# An Antibody Fv Against a Bacterial GIY-YIG Domain

The starting design was an antibody Fv modelled against a bacterial GIY-YIG domain-containing protein. All structures and outcomes here were computed, not measured.

Target: MSTYKPGRPTKYNPSTGTGTKPPAAPGEYRIRNNDGRITYIGETCDLSRRTREHQRNGRLAPGSGGSTIEFKVADGRSSSRTRREHERQKIAQHKPM

Starting design: VH: QVQLQQSAAELARPGASVKMSCKASGYTSTSYDMHWVKQRPGQGLEWIGYINPGDGYTEYNQNFKDKTTLTADKSSSTAYMQLNSLTSEDSAVYYCARDEWFDILYYWGQGTLVTVSA VL: DIVLTQSPASLAVSLGQRATISCRASESVSLSDINFLNWFQQTPGQPPKLLIYGASTLASGVPARFSGSGSGTDFSLNIHPMEEDDTAMYFCQQDYLRPWTFGGGTKLEIK

Predicted complex (target, then binder):
């Protein structure tokens, strides 16, 4: 069983407004700078709130050269055990919420 | 079960174009990106790019931008790759592949051999 | 582009022994303790098969005799014990920075 909803990561660029804004839902995400390099990886219980926090801290600020957030919403069918095992393989350097 | 069925081998002349297909089954094709990878005989693998079959969005490796065109037909769950202006450098096996999770290429088609000869 | 250099290019290993293949990246493909380095096996006439992702996590259905390690720029794939079915090409691949790139491959065969 997958930890996250099936499908491709959803992309959002707050500088241009292109893509789909992250919803108020748990999930995992990556932030890339404008040359495509991954600069941050996180997990949260609220993708919408976490995205706004990153906009305020400058990681996704409108003038940051087109940084994007790529995210997957957590799959409601996944178990807590499966999600915890998956999280151990990734860095969540900020609090999950 | 996820399956990617690619079209048959192609034999073409220099300067021509070929268009190959990758038919997806066992999943909702518009929910996943389809990636393409080139492998020349005795050489490594090169990532070509991907297409979002849902909206037609593409991203290309810059080295392939002028060589390839990626398209998709969501009604038939089929992705296509067209190679233009063929040269002997285009003789290779071309794979389609679907990600499983955050761009991990877990599912692959069987490959389409393209042979370019005069 | 991130260049992945595999060594050796060719390796012959006796049945039951250990095979070690290394992959060096031209720049780090890690963010903190997350590694964006994957390993593929390819037998003749077949597409690549994912063995390991995230440097050390075995893909579903892959035997435990395969293992991966490393971080930053230096990674390795280990096969122990070597079995006849492991004769194949092996490729590392990074998914840290687009365009994604592959190593040049290592041919592994029975001595």
């Amino acid at each position: 069983m997958s930890t996250y909803k099936p499908g491709r990561p959803t992309k959002y660029n707050p500088s241009t407004g292109t893509g789909t804004k992250p919803p108020a839902a748990p999930g995992e995400y990556r932030i890339r700078n404008n040359d495509g390099r991954i600069t941050y990886i996180g997990e949260t219980c609220d993708l919408s709130r976490r995205t706004r926090e990153h906009q305020r801290n400058g990681r996704l600020a409108p003038g940051s050269g087109g940084s994007t957030i790529e995210f997957k919403v957590a799959d409601g069918r996944s178990s807590s055990r499966t999600r915890r095992e998956h999280e151990r393989q990734k860095i969540a350097q900020h609090k999950p919420m | 079960q996820v399956q990617l069925q690619q079209s048959a081998a192609e034999l073409a002349r220099p300067g021509a174009s070929v268009k190959m297909s990758c038919k997806a089954s066992g999943y909702t094709s518009t929910s996943y990106d389809m990636h393409w990878v080139k492998q020349r005989p005795g050489q490594g693998l090169e990532w070509i790019g991907y297409i979002n079959p849902g909206d037609g969005y593409t991203e290309y490796n810059q080295n392939f931008k002028d060589k390839t065109t990626l398209t998709a037909d969501k009604s038939s769950s089929t992705a296509y790759m067209q190679l233009n202006s063929l040269t002997s450098e285009d003789s290779a096996v071309y794979y389609c592949a679907r990600d499983e999770w955050f761009d991990i290429l877990y599912y692959w088609g069987q490959g389409t051999l393209v042979t370019v000869s005069a | 582009d991130i260049v992945l250099t595999q060594s050796p290019a060719s390796l012959a290993v006796s049945l039951g022994q250990r095979a070690t293949i290394s992959c060096r990246a031209s720049e780090s493909v890690s963010l903190s303790d997350i590694n964006f380095l994957n390993w593929f096996q390819q037998t003749p006439g077949q597409p690549p098969k994912l063995l390991i992702y995230g440097a050390s996590t075995l893909a579903s259905g892959v035997p435990a005799r395969f293992s991966g390690s490393g971080s930053g720029t230096d990674f390795s794939l280990n096969i122990h014990p070597m079995e006849e079915d492991d004769t194949a090409m092996y490729f590392c691949q990074q998914d840290y920075l687009r365009p994604w790139t592959f190593g040049g491959g290592t041919k592994l065969e029975i001595k």

Numbering is sequential along each chain. Antibody residues are marked VH or VL, and all others belong to the target.

VH D33 and N52 held target R8, while VH W101 and F102 in CDR-H3 lay across a surface including P9, E28 and R30. VL L31, I34 and F36 covered the largely hydrophobic stretch from I38 to I41. Each mutant was compared with the template, the best design at that point.

## 1. VH 30 and VL 31

The substitutions were T to L at VH position 30, whose backbone hydrogen-bonded to target R8, and L to R at VL position 31, which rested on I38 through I41. The mutant was predicted to bind more weakly than the template.

No reliable pose emerged. A charge on that hydrophobic stretch was a plausible cause, though neither substitution was tested alone.

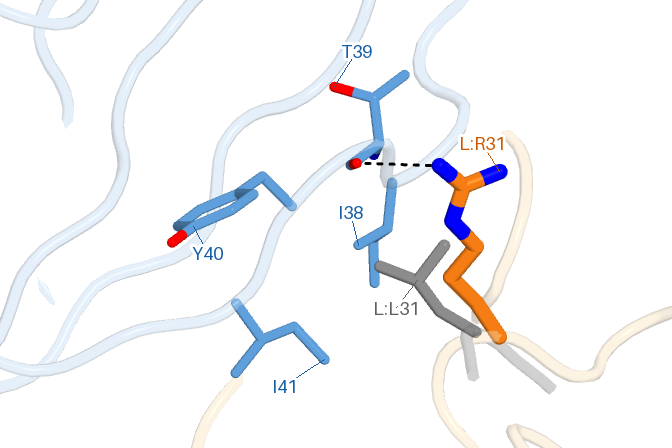
L to R at VL position 31 near target I38 through I41, with the old side chain gray, the new orange and target residues blue. Dashes in these pictures mark polar contacts in a single prediction; the text follows the consensus of the predictions, so the two can differ.

## 2. VH 100 and VL 34

This mutant combined E to M at VH position 100, which had no stable contact, with I to L at VL position 34, which touched target I41 and K90. Against the template, it lost on predicted affinity.

Its placement was uncertain. Leucine branches differently from isoleucine and may have fitted poorly, or methionine may have disturbed CDR-H3.

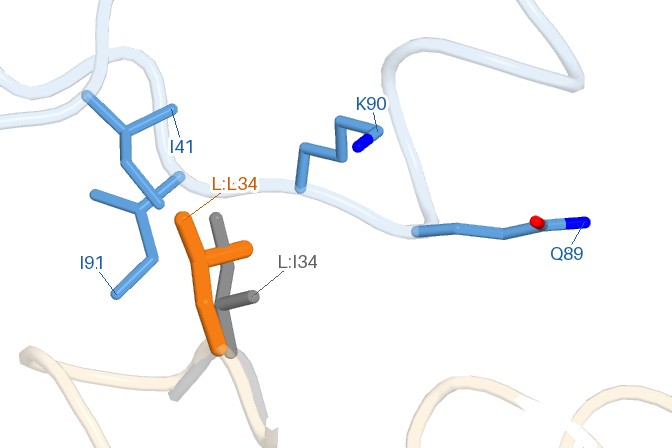
I to L at VL position 34, overlaid on the template's pose, near target I41, Q89, K90 and I91.

## 3. VL 33 and 95

VL received D to F at position 33, which lacked steady contacts, and D to W at position 95, which grazed target I38. Predicted binding was probably indistinguishable from the template's, and neither was kept.

VL W95 packed against I38, while VL F33 found no partner. The pose shifted and CDR-H3 exchanged contacts, perhaps offsetting the added packing.

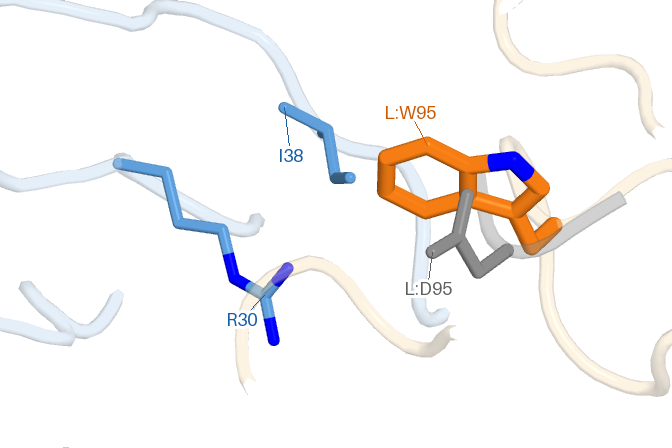
D to W at VL position 95, with target R30 and I38.

## 4. VH 31 and VL 31

S to R at VH position 31, which shared a backbone hydrogen bond with target R8, accompanied L to M at VL position 31, over I38 through I41. Per the model, the pair probably did not alter affinity, and the template stood.

VL M31 covered the same stretch, suggesting that another nonpolar side chain could serve. In a shifted pose, VH R31 formed a salt bridge with target D75, but VH Y32 left G7.

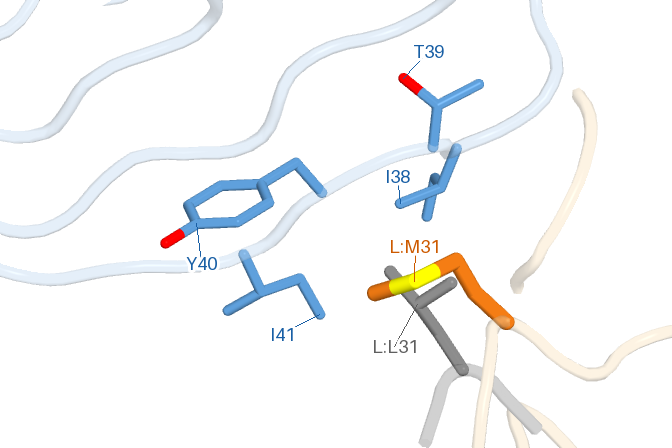
L to M at VL position 31, beside target I38 through I41.

## 5. VH 102, VL 36 and VL 98

F to V at VH position 102 replaced a ring lying on target P9, E28, R30 and K72. With it came F to L at VL position 36, against I38 and I41, and R to T at VL position 98, near the like-charged K11 and R32. The mutant ended up a weaker binder in the prediction.

No dependable pose was found. Losing both rings may have cost more than any relief of repulsion repaid.

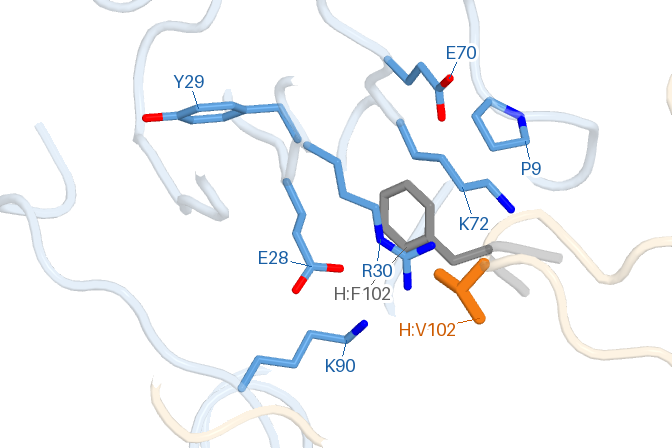
F to V at VH position 102, overlaid on the template's pose, near target P9, E28, R30 and K72.

## 6. VH 57, VH 58 and VL 96

VH received Y to W at position 57 and T to I at position 58, neither previously in steady contact. VL received Y to F at position 96, which touched target R37 and I38 and hydrogen-bonded to the I38 backbone. The model indicated a stronger interface, and this mutant became the template.

VH W57 packed against K11, T18, G19 and T68, while VH I58 made no lasting contact. VL F96 kept its packing, with its backbone bonded to R32 and I38. VH D33 and D55 gained salt bridges to K11 and R8, respectively. The broad indole plausibly helped, but the three effects could not be separated.

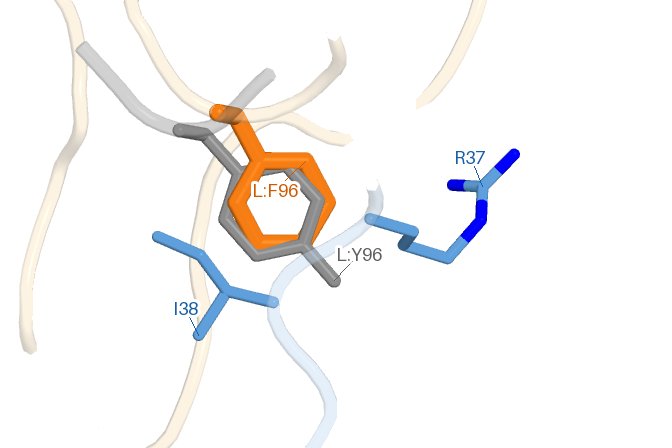
Y to F at VL position 96, beside target R37 and I38.

## 7. VH 57

The sole substitution was W to Q at VH position 57, which lay against target K11, T18, G19 and T68. This mutant was predicted to bind far more weakly than the template.

No credible pose remained. The loss, traceable here to one position, suggested that this patch needed a broad ring that flexible, polar glutamine could not supply.

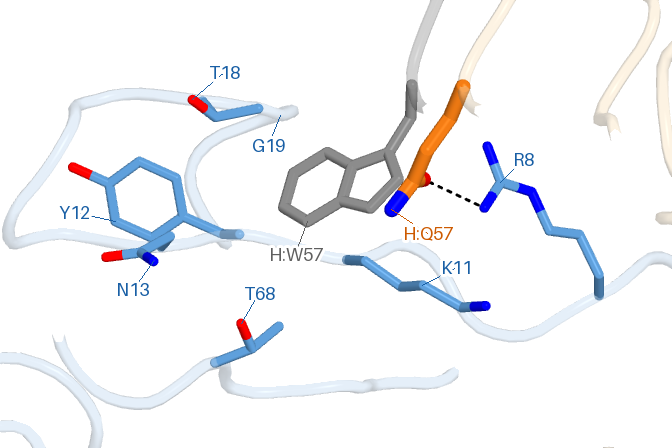
W to Q at VH position 57, with surrounding target residues including K11, T18, G19 and T68.

## 8. VL 32 and 33

VL received S to G at position 32 and D to G at position 33, neither of which steadily touched the target. The mutant tied with the template on predicted affinity and was not retained.

Neither glycine made contact, although VL I34 gained packing against target I91. These two side chains apparently contributed little.

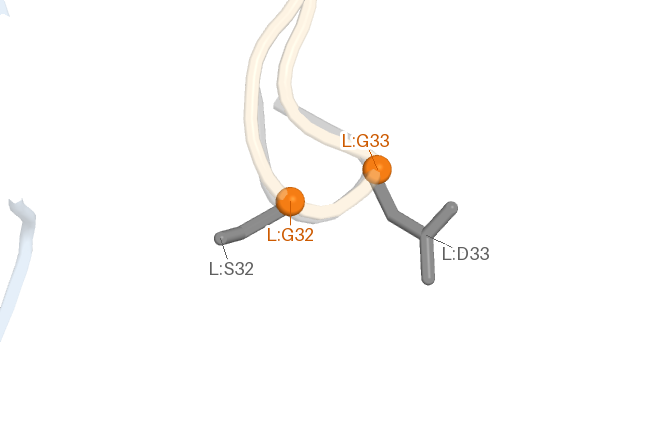
S to G at VL position 32 and D to G at VL position 33, with the template overlaid on the new pose and no target residue close enough to draw.

## 9. VH 32, VH 103 and VL 36

Y to V at VH position 32, which contacted target G7, joined D to I at VH position 103, salt-bridged to R32 and near E70. The third substitution was F to M at VL position 36, against I38 and I41. Predicted binding was probably far looser than the template's.

The complex could not be placed reliably. Removing two rings and a salt-bridging carboxylate offered several possible causes.

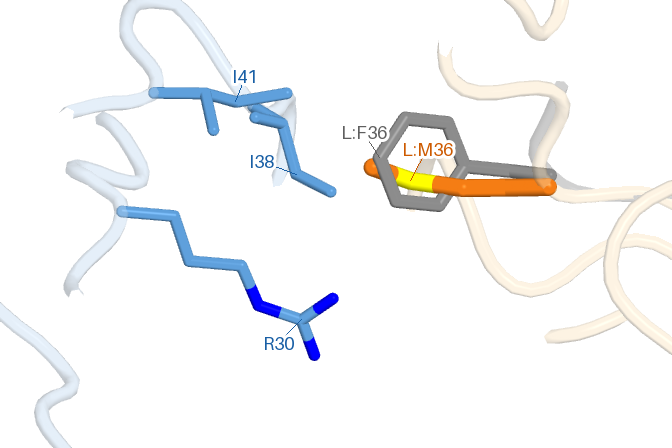
F to M at VL position 36, overlaid on the template's pose, near target R30, I38 and I41.

## 10. VH 32, VH 102 and VL 98

VH received Y to F at position 32, beside target G7, and F to D at position 102, over P9, R30, E70 and K72. VL received R to K at position 98, which touched G36 and lay near R32. Per the model, the combination probably lowered affinity sharply.

No trustworthy pose resulted. Exchanging a packed ring for a carboxylate near E70 was the most drastic change, though the conservative substitutions could also have contributed.

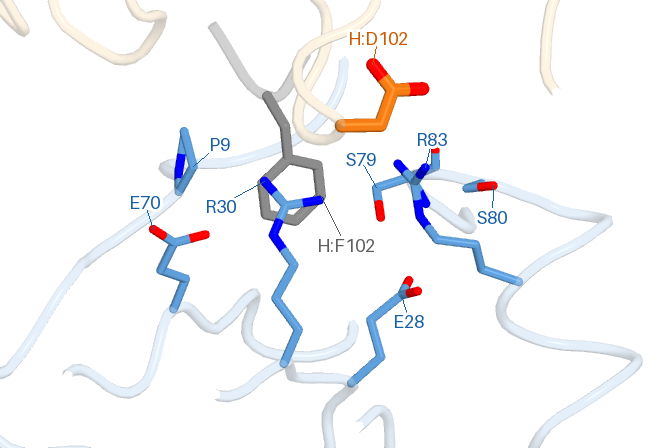
F to D at VH position 102, with nearby target residues including P9, E28, R30 and E70.

## 11. VH 31 and VL 97

S to G at VH position 31, backbone-bonded to target R8, was paired with L to S at VL position 97, which touched G36 and R37. The mutant emerged as a stronger predicted binder and became the template.

VH G31 kept the bond, which needs no side chain, and VL S97 still touched R37. VH W57 reached Y12, while VH Y32 lost its hydrogen bond to G7. Smaller residues may have eased the fit, but the contacts offered no clear explanation.

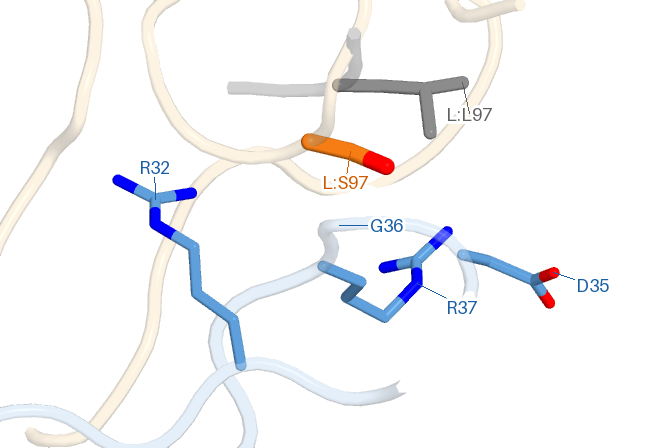
L to S at VL position 97, with target R32, D35, G36 and R37.

## 12. VH 101 and 102

VH received W to S at position 101, which touched target Y4 and K72, and F to D at position 102, over P9, R30, E70 and K72. The model indicated a weakened interface.

VH S101 only brushed P6 and G7. VH D102 and D103 both formed salt bridges with R30, which apparently could not compensate for the lost aromatic packing.

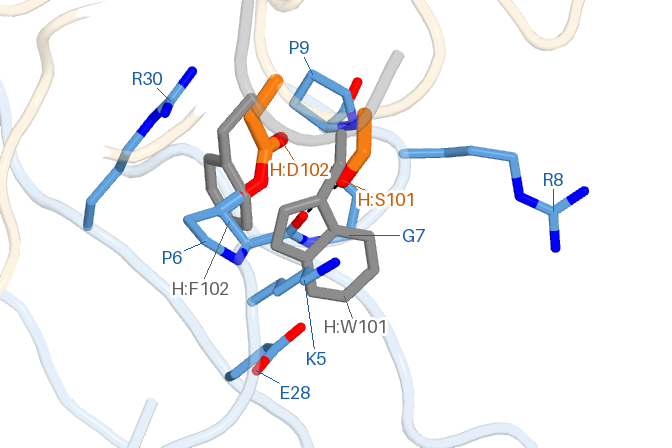
W to S at VH position 101 and F to D at VH position 102, near target P6, G7, P9 and R30.

## 13. VL 100

The only substitution was W to F at VL position 100, which rested against target R32. The mutant was predicted to bind more tightly and became the template.

VL F100 still packed against R32, while VH Y32 lost contact with P6. The smaller ring may have fitted better beside the arginine, although no new contact explained the gain.

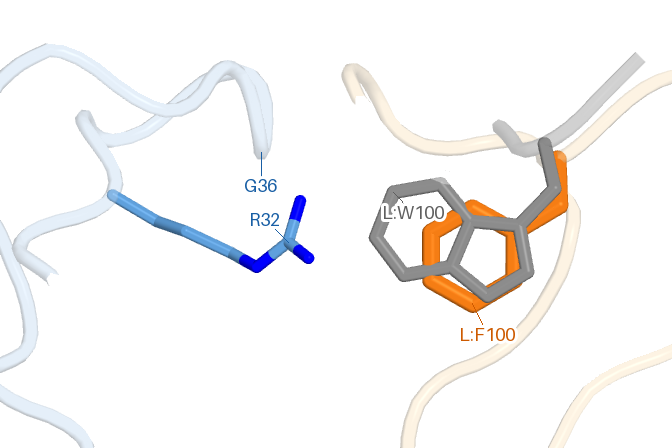
W to F at VL position 100, with target R32 and G36.

## 14. VH 102 and VL 96

F to H at VH position 102, over target P9, R30 and E70 through K72, accompanied F to L at VL position 96, against R37 and I38. The mutant tied on predicted affinity, leaving the template unchanged.

VH H102 retained P9 and R30, and VL L96 kept both its packing and its backbone bonds. A ring at the first site and a nonpolar side chain at the second seemed sufficient.

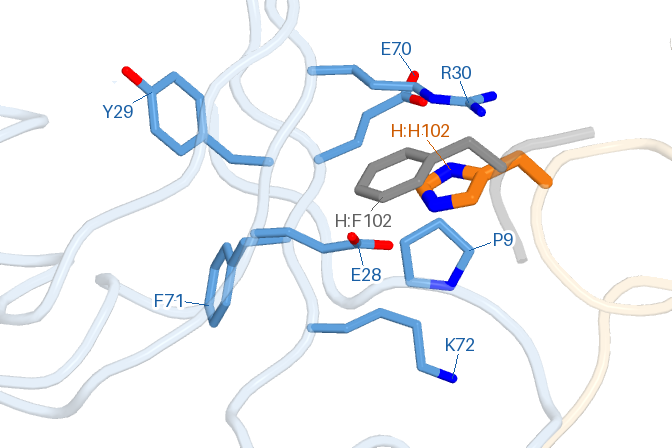
F to H at VH position 102, near target P9, R30 and E70 through K72.

## 15. VH 33, VH 103 and VL 96

VH received D to Q at position 33, salt-bridged to target R8 and K11, and D to E at position 103, salt-bridged to R32. VL received F to E at position 96, against R37 and I38. Predicted binding was probably much looser than the template's.

VH Q33 merely grazed K11. VH E103 paired with K11, R30 and R32, and VL E96 with R37. These salt bridges apparently could not replace the hold on R8 and the packing against I38.

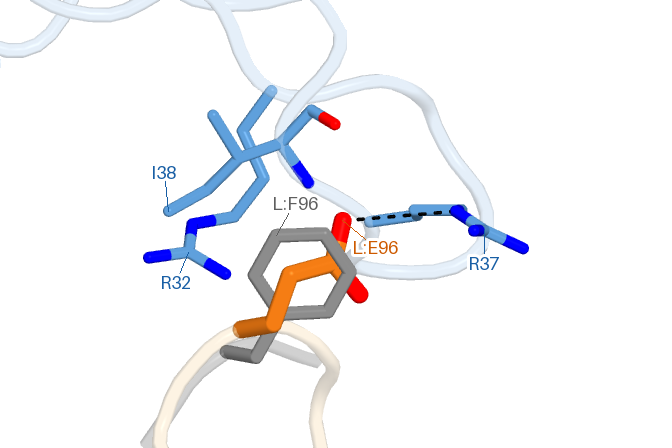
F to E at VL position 96, with target R32, R37 and I38.

## The resulting design

The best design was mutant 13, carrying VH G31, W57 and I58 with VL F96, S97 and F100. It was predicted to bind far better than the starting design, with moderate confidence in its interface.

Final design: VH: QVQLQQSAAELARPGASVKMSCKASGYTSTGYDMHWVKQRPGQGLEWIGYINPGDGWIEYNQNFKDKTTLTADKSSSTAYMQLNSLTSEDSAVYYCARDEWFDILYYWGQGTLVTVSA VL: DIVLTQSPASLAVSLGQRATISCRASESVSLSDINFLNWFQQTPGQPPKLLIYGASTLASGVPARFSGSGSGTDFSLNIHPMEEDDTAMYFCQQDFSRPFTFGGGTKLEIK

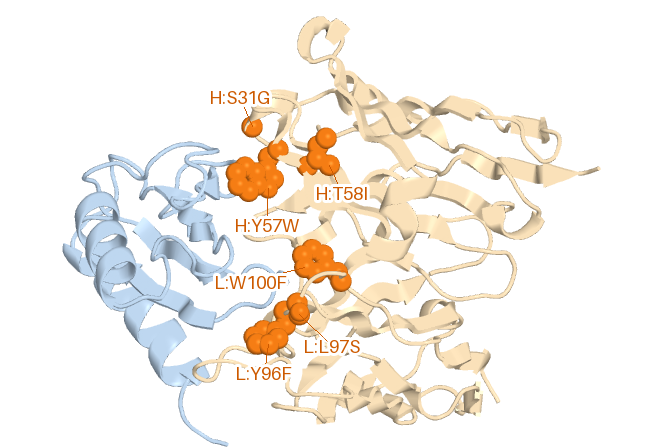
The final complex, with the target pale blue, the Fv pale orange and side chains differing from the start as orange spheres.

## What the target favored

Single substitutions gave the clearest evidence. The predictions favored tryptophan over glutamine at VH 57, beside target K11, and phenylalanine over tryptophan at VL 100, against R32.

Combined substitutions suggested keeping rings at VH 101 and 102, near Y4, P9 and R30, and nonpolar side chains at VL 31, 34, 36 and 96, along R37 through I41. The favored designs also retained aspartates at VH 33, facing R8 and K11, and VH 103, facing R32. Small residues suited VH 31 and VL 97.

The predictions disfavored mutants that put charge on the hydrophobic stretch or traded aromatic packing for salt bridges, even on this basic surface.